The site on this target, the small ubiquitin-related modifier of Parelaphostrongylus tenuis, posed a problem of mixed chemistry. Its strands and neighboring loops set hydrophobic side chains among acids and arginines, so a binder had to cover nonpolar surface without leaving nearby charges unpaired.

Target sequence: MADNDNGAPAAADAAVKYIKLKVVSQDSNVVKFRVRNRMAMSKLKRSYADRTGVAVSSLRFIFDGRPIRDDDTPETLDLQDDDMIEVYQEQLEGRQ

The starting binder was an antibody Fv with a heavy chain (HC) and a light chain (LC): VH: EVQLVESGGGLIQPGGSLRLSCAASGLTLSDYTMSWVRQAPGKGLEWVSVLIWERIKFYAGSVKGRFTISRDNSKNTLYLQMNSLRAEDTAVYYCARKIDRKRPYVWGQGTTVTVSS VL: DIQMTQSPSSLSASVGDRVTITCRASQSVSNYLNWYQQKPGKAPKLLIYAGSTLQSGVPSRFSGSGSGTDFTLTISSLQPEDFATYYCQQSGAFHMWTFGPGTKVDIK

Backbone model:
Amino acid sequence: MADNDNGAPAAADAAVKYIKLKVVSQDSNVVKFRVRNRMAMSKLKRSYADRTGVAVSSLRFIFDGRPIRDDDTPETLDLQDDDMIEVYQEQLEGRQ
Amino acid sequence: EVQLVESGGGLIQPGGSLRLSCAASGLTLSDYTMSWVRQAPGKGLEWVSVLIWERIKFYAGSVKGRFTISRDNSKNTLYLQMNSLRAEDTAVYYCARKIDRKRPYVWGQGTTVTVSS
Amino acid sequence: DIQMTQSPSSLSASVGDRVTITCRASQSVSNYLNWYQQKPGKAPKLLIYAGSTLQSGVPSRFSGSGSGTDFTLTISSLQPEDFATYYCQQSGAFHMWTFGPGTKVDIK
């Protein structure tokens, strides 16, 4: 049984809308989040960084081919339940 | 109106180099994941390369080490530098924006590269 | 890599026919599956995205269904302008698009 980690307990779902999101890395690891529709995405980014042990500043979060900004919300991105967010760890490419 | 216009194709001998350009209007390229896709004569569509954000780049195995994707934000133009060209690189090359739910998918009209041995 | 297959590779049909084209992915792509139409000498045109969502301006005779590994494009009543090659394309492997080999729809 999973209570939500990013807000009110499951019973509050009836009064406050939450959506489930999947954050997927290139190696196919998935971290699931339950977020409020108006929650700033910076919170999701920091929670992901904390869980994976990587500095948040090195991570790039992409939804539908576009970068997610810190002040974006599920509402401004029109995120739906079970939507997938791509995450990359940015590394500078050497000259080729 | 969103428009992507490819240019720089032509006839080249094996081992040669070409630089393809994709000029964008109505679309700021740095806001989107951008790709090159090609189609050999009589064949299907093949993904070639993708540029994500500023510097995150990936390539199909068949072109890795020979092709380089890049972007000049001041000219709003995507590039594909193609080195060590082979006959199998003969194709129409399209630049394309990755599909999202809020904005229509956009393809250019393509530019033709012919590598004749 | 995700391998994409399409069936049939080609078909002949008459105006008014119901046409069904299938696409299979070697592993699940959830609903991240697109359908394109391409006519000779033209760039591909998006018909269906996210498995079943009709792109704006595309006639309602086109529909898509499926999720996971098995997907279907249906043309309910084939029109003269629908003779073309149709491609499926997965975007579930988030940076590496893979296209099916195509299905050519010809006039009978």

Residues were numbered sequentially along each chain, not by an antibody scheme. All structures and outcomes here were computed rather than measured.

## Design 1: HC Ile99Lys + HC Asp100Asn

Both replacements lay in CDR-H3, where HC Ile99 had no consistent target contact and HC Asp100 rested against target Asp64. Versus the running best, still the starting Fv, this variant was predicted to bind about equally well.

HC Lys99 found no steady partner either, and HC Asn100 stayed against Asp64. Neutralizing one of two adjacent acids might have helped, but the unchanged contacts suggested that the pair mattered little. Neither replacement was kept.

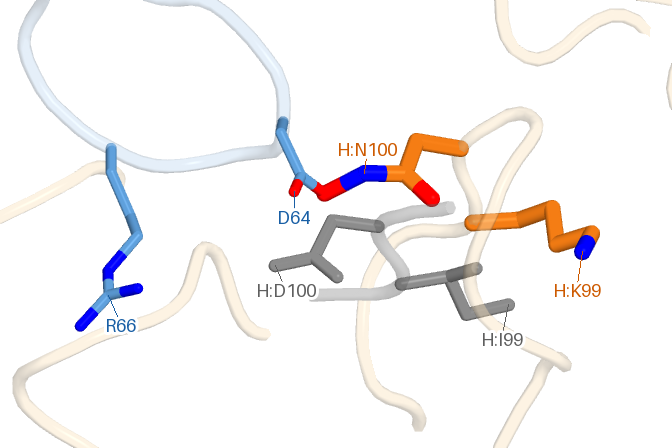
HC Ile99Lys + HC Asp100Asn near target Asp64 and Arg66, with old side chains in gray, new ones in orange and target residues in blue. These views use one predicted model apiece and draw its polar contacts as dashes; the text counts only contacts that most of the models share.

## Design 2: HC Lys102Tyr + LC Phe94Trp

HC Lys102 in CDR-H3 touched target Asp78, while LC Phe94 in CDR-L3 lay across target Ser25, Gln26, Glu86 and Tyr88. Following these replacements, the target was expected to be bound worse than by the running best.

The complex could not be modelled reliably, so no contacts explained the loss. Tryptophan may have been too bulky, or the positive charge beside Asp78 may have been missed. Both replacements were dropped.

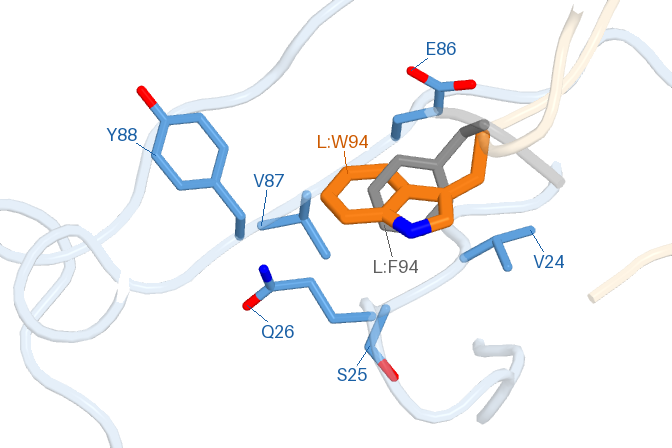
LC Phe94Trp with target Ser25, Gln26, Glu86 and Tyr88.

## Design 3: HC Thr33Val + HC Ile56Val

HC Thr33 in CDR-H1 sat against target Gly65, hydrogen-bonding to its backbone through both main chain and side chain. HC Ile56 in CDR-H2 leaned on target Arg60 and Tyr88. This variant's predicted binding was weaker than that of the running best.

Its placement was too uncertain for contacts to be read. Valine removed a hydroxyl at one position and shortened the hydrophobic reach at the other, but neither could be blamed alone. The starting Fv stayed.

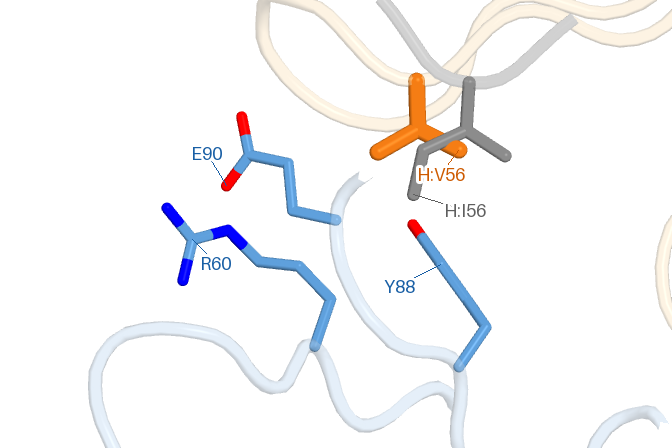
HC Ile56Val with target Arg60, Tyr88 and Glu90.

## Design 4: HC Ile56Arg + LC Tyr32Asp

HC Ile56 contacted target Arg60 and Tyr88, and LC Tyr32 in CDR-L1 covered target Met84. Against the running best, this variant was probably the weaker binder, according to the prediction.

Again no dependable binding geometry emerged. Arginine might have been repelled by Arg60, and aspartate would have been a poor substitute for a ring against methionine, but both ideas remained conjecture. The pair was discarded.

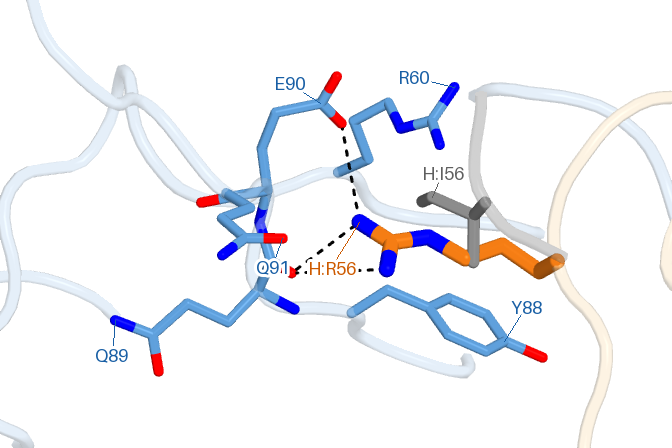
HC Ile56Arg with target Arg60, Tyr88 and Glu90.

## Design 5: HC Trp53Asp + LC Phe94Leu

HC Trp53 in CDR-H2 spanned target Arg60, Ile62 and Pro67, and LC Phe94 met target Ser25, Gln26, Glu86 and Tyr88. With both aromatics replaced, the target was predicted to be bound better than by the running best.

The binder shifted. HC Asp53 formed a salt bridge with Arg60, LC Leu94 touched Val24, Ser25, Glu86 and Tyr88, and HC Ile56 also reached target Glu90. Charge pairing may have suited Arg60 better than a large ring, and leucine may have fitted the strands more easily, though their contributions were not separable. This became the running best.

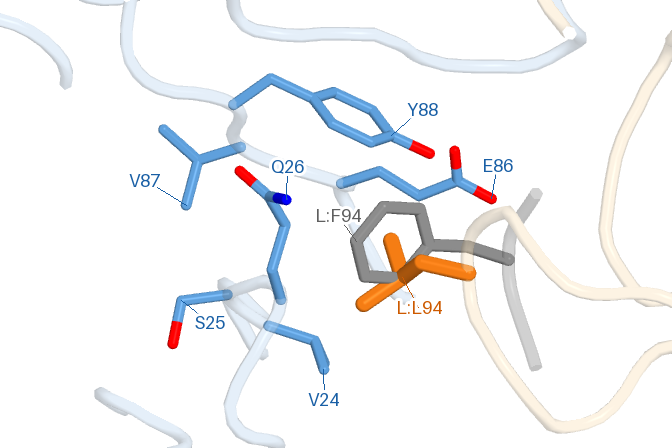
LC Phe94Leu with target Val24, Ser25, Glu86 and Tyr88.

## Design 6: HC Ile56Leu + LC Leu94Asp

HC Ile56 now lay on target Arg60, Tyr88 and Glu90, and LC Leu94 on target Val24, Ser25, Glu86 and Tyr88. The computed binding of this variant was weaker than that of the running best.

HC Leu56 retained all three partners, whereas LC Asp94 only grazed target Gln26 and Ser28. HC Arg103 also came near the like charge of target Arg66. The likeliest cause was position 94, where a short acid could neither supply hydrophobic contact nor sit comfortably beside Glu86. Design 5 stood.

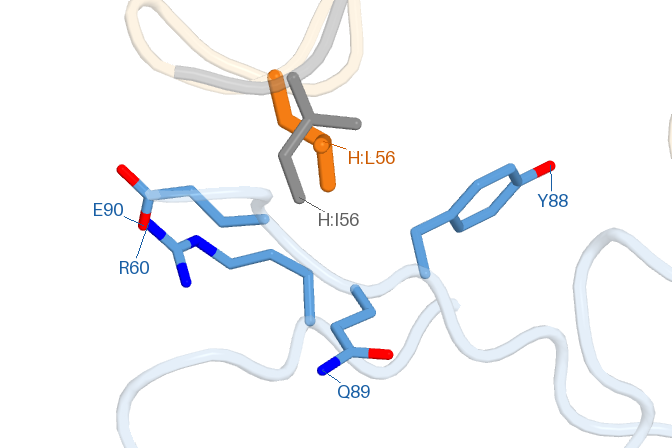
HC Ile56Leu with target Arg60, Tyr88 and Glu90.

## Design 7: LC Gly92Ile + LC Ala93Leu

Neither of these small CDR-L3 residues had a steady hold on the target. Versus the running best, the variant was predicted to be the stronger binder.

LC Ile92 reached target Met84, and LC Leu93 met target Val24 and Glu86. As the binder shifted, LC Leu94 left Val24 and Ser25 but gained a backbone hydrogen bond to Glu86, and LC His95 bonded to the backbone of target Gln26. The larger aliphatic side chains probably covered unused nonpolar surface and reseated the loop. Both were carried forward.

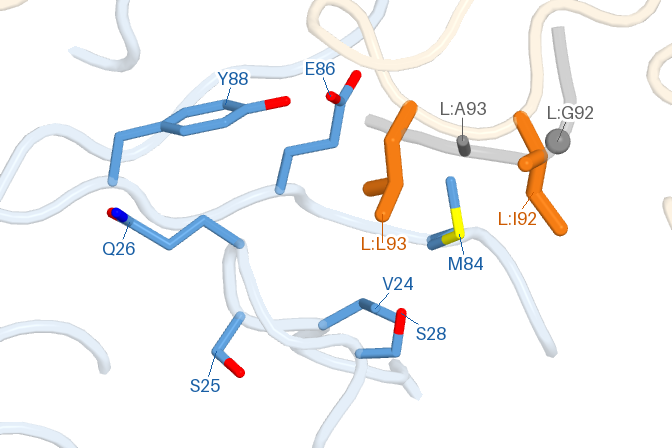
LC Gly92Ile + LC Ala93Leu with target Val24, Met84 and Glu86, the old binder laid onto the new pose.

## Design 8: HC Lys98Arg + LC His95Arg

HC Lys98 in CDR-H3 touched target Gly65. LC His95 lay against target Gln26 and Tyr88 and hydrogen-bonded to the Gln26 backbone. Following these replacements, the target was expected to be bound worse than by the running best.

HC Arg98 exchanged the Gly65 contact for a salt bridge with target Glu86, and LC Arg95 reproduced the histidine's interactions. The contacts offered no clear explanation, and a new salt bridge evidently did not guarantee a gain. Design 7 remained.

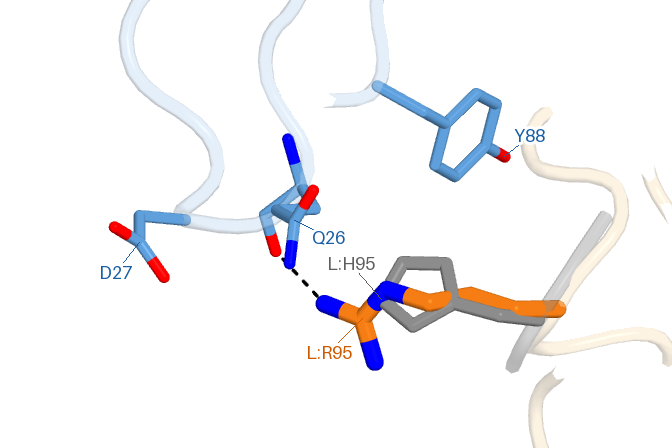
LC His95Arg with target Gln26, Asp27 and Tyr88.

## Design 9: LC Ile92Leu + LC Leu94Lys

LC Ile92 rested on target Met84. LC Leu94 contacted target Ile62, Glu86 and Tyr88, with backbone hydrogen bonds to the latter two. This variant's modelled binding was far weaker than that of the running best.

LC Leu92 moved to Glu86, and LC Lys94 kept only the bond to Tyr88. LC Leu93 lost target Val24, and HC Thr33 lost Ile62. Even near a glutamate, lysine apparently could not stand in for leucine's packing, although the altered branching at 92 may have contributed. Neither was kept.

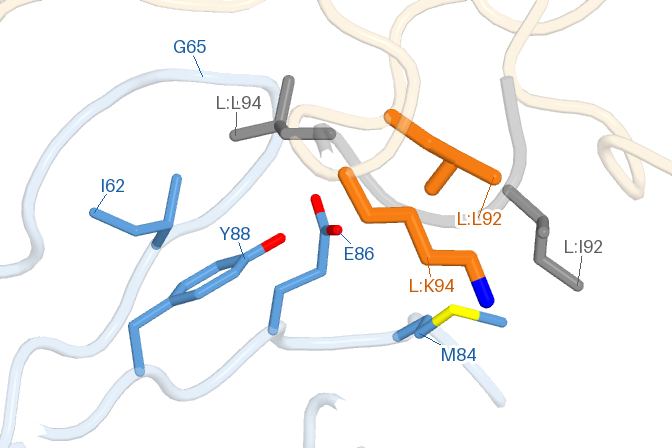
LC Ile92Leu + LC Leu94Lys with target Ile62, Met84, Glu86 and Tyr88.

## Design 10: HC Thr33Ala + HC Ile99Val

HC Thr33 touched target Ile62 and Gly65 and still made both hydrogen bonds to Gly65, while HC Ile99 only brushed target Asp64. Compared with the running best, this variant was predicted to be the stronger binder.

HC Ala33 lost Ile62 and the hydroxyl's bond but kept its main-chain bond and contact with Gly65. HC Val99 remained marginal. LC Leu94 now reached Gly65, and the backbones of HC Arg55 and HC Lys57 bonded to target Gln91. A smaller residue at 33 may have allowed a closer approach, which the threonine-sized valine of design 3 would not have offered. Both replacements entered the running best.

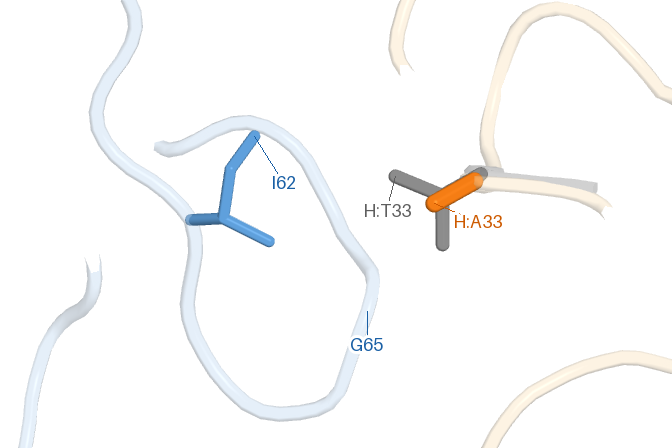
HC Thr33Ala with target Ile62 and Gly65.

## Design 11: LC Leu94Glu + LC His95Tyr

LC Leu94 covered target Ile62, Gly65, Glu86 and Tyr88, and LC His95 touched target Gln26 and Tyr88, bonding to the Gln26 backbone. After these replacements, the target was predicted to be bound far worse than by the running best.

LC Glu94 preserved the backbone bonds to Glu86 and Tyr88 but lost the packing and brought its charge close to Glu86. LC Tyr95 kept its neighbors without the hydrogen bond, and the HC bonds to target Gln91 disappeared. Repulsion and lost hydrophobic contact probably acted together. Design 10 was retained.

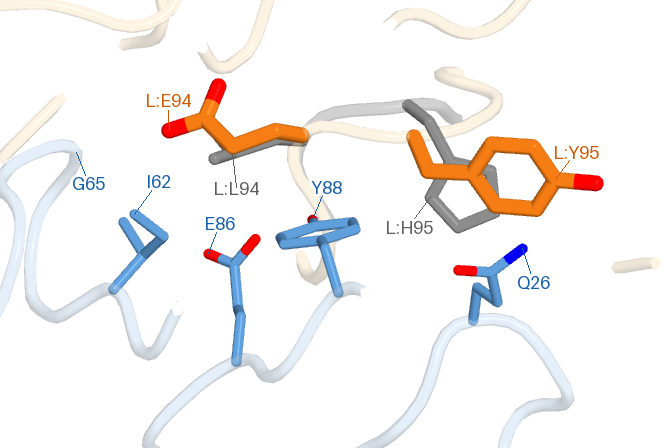
LC Leu94Glu + LC His95Tyr with target Gln26, Ile62, Gly65, Glu86 and Tyr88.

## Design 12: HC Lys98Asn + LC Leu93Tyr

HC Lys98 now lay along target Asp64 and Gly65 and formed a salt bridge with target Glu86. LC Leu93 touched target Val24 and Glu86. Computed binding for this variant was much weaker than for the running best.

HC Asn98 scarcely reached Gly65, and LC Tyr93 contacted Val24 and Met84. LC His95 switched its hydrogen bond from target Gln26 to Tyr88. Asparagine lacked lysine's length and charge, and the tyrosine ring may have displaced the loop. Both were dropped.

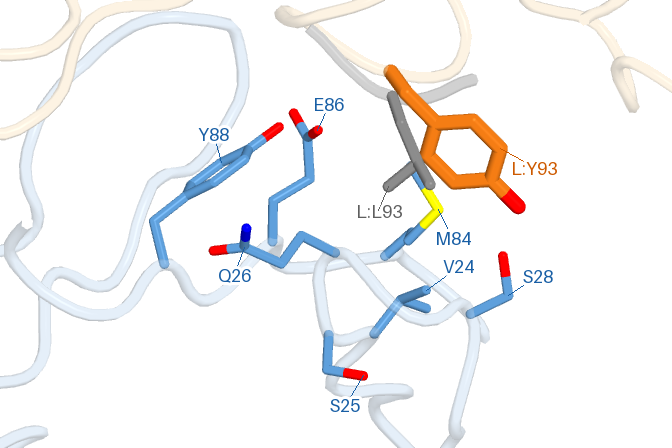
LC Leu93Tyr with target Val24, Gln26, Met84 and Glu86.

## Design 13: HC Tyr32Gln + LC His95Ile

HC Tyr32 in CDR-H1 lay against target Arg66, and LC His95 held the target Gln26 backbone while touching Tyr88. Versus the running best, this variant was predicted to be much the weaker binder.

HC Gln32 only skimmed target Gly65, and LC Ile95 stayed on Gln26 and Tyr88 but could not supply the hydrogen bond. HC Ala33 and HC Lys98 lost their packing on Gly65, though HC Arg101 gained a backbone bond to target Asp64. Losing both an aromatic partner for arginine and a polar anchor probably loosened the fit. The running best was unchanged.

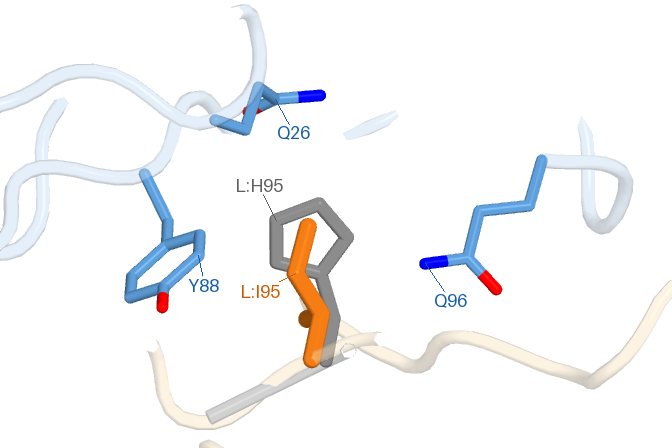
LC His95Ile with target Gln26 and Tyr88.

## Design 14: HC Ile56Asn + HC Arg103Glu

HC Ile56 spanned target Arg60, Tyr88, Gln89 and Glu90, while HC Arg103 in CDR-H3 sat near target Arg66. Following these replacements, the target was expected to be bound far worse than by the running best.

HC Glu103 turned a like-charge pairing into a salt bridge with Arg66. However, HC Asn56 retained only Tyr88, and the neighboring bonds to target Gln91 vanished. The loss of hydrophobic contact in CDR-H2 probably outweighed any benefit from the new bridge. Neither replacement was adopted.

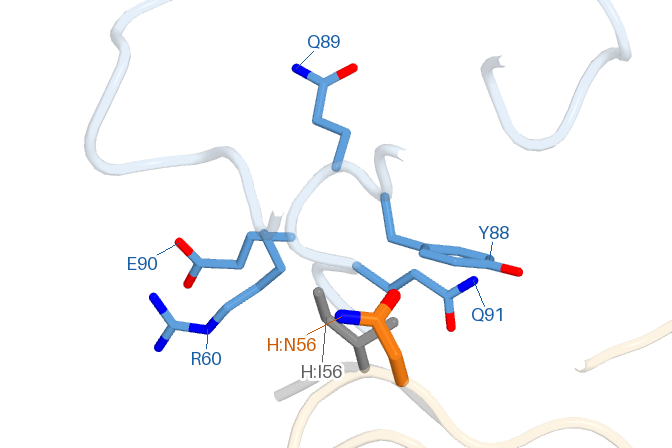
HC Ile56Asn with target Arg60, Tyr88, Gln89 and Glu90.

## Design 15: HC Phe58Gln + LC Leu94Lys

HC Phe58 in CDR-H2 and LC Leu94 both pressed on target Tyr88, with the leucine also covering Ile62, Gly65 and Glu86. This variant's predicted binding was far weaker than that of the running best.

HC Gln58 made only glancing contact with target Gln26 and Tyr88, and LC Lys94 touched just Gln26, having lost both backbone bonds. HC Arg103 gained a salt bridge with target Asp64, but the bonds to target Gln91 were lost. Stripping two nonpolar partners from Tyr88 probably unseated the center of the interface. The pair was discarded.

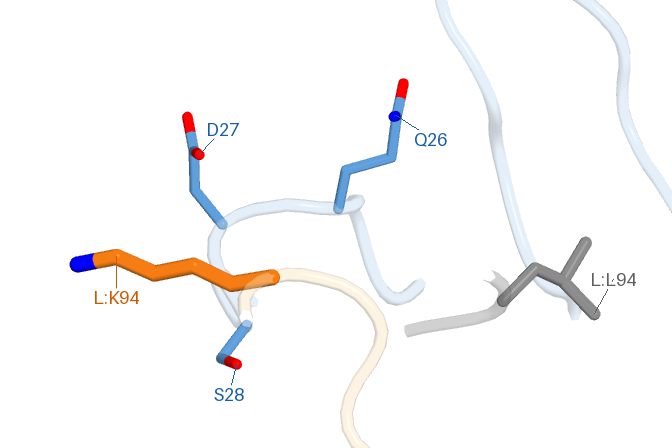
LC Leu94Lys with target Gln26, Asp27 and Ser28, the old binder laid onto the new pose.

## What the target wanted

Design 10 was the best overall, with a confidently modelled interface and far stronger predicted binding than the start. It carried HC Thr33Ala + HC Trp53Asp + HC Ile99Val + LC Gly92Ile + LC Ala93Leu + LC Phe94Leu.

Its sequence: VH: EVQLVESGGGLIQPGGSLRLSCAASGLTLSDYAMSWVRQAPGKGLEWVSVLIDERIKFYAGSVKGRFTISRDNSKNTLYLQMNSLRAEDTAVYYCARKVDRKRPYVWGQGTTVTVSS VL: DIQMTQSPSSLSASVGDRVTITCRASQSVSNYLNWYQQKPGKAPKLLIYAGSTLQSGVPSRFSGSGSGTDFTLTISSLQPEDFATYYCQQSILLHMWTFGPGTKVDIK

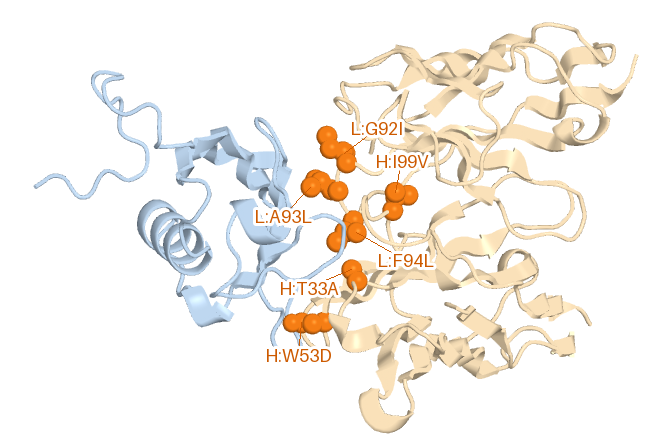
The whole final complex, with the target in pale blue, the binder in pale orange and side chains that differ from the start as orange spheres.

Since replacements always came in pairs, each position's preference remained an inference. The predictions favored an aliphatic run of LC Ile92, Leu93 and Leu94 across target Met84, Val24, Ile62 and Tyr88, secured by backbone bonds from Leu94 and the bond from LC His95 to target Gln26. HC Ile52, Ile56 and Phe58 completed the hydrophobic cover of Tyr88.

Around this core, the predictions favored a small residue at HC 33 against target Gly65, an aromatic at HC 32 against target Arg66 and an aromatic at LC 32 against target Met84. Complementary charges completed the interface: HC Asp53 with target Arg60, HC Arg55 with Glu90, HC Lys98 with Glu86, and HC Arg101 with Asp64 and Asp83.

They disfavored charge of either sign at LC 94, large rings at LC 93 or 94, and replacing HC Ile56, HC Lys98 or LC His95, where every alternative tried belonged to a design predicted to bind worse. Above all, they argued against giving up central hydrophobic packing, even when a salt bridge appeared elsewhere.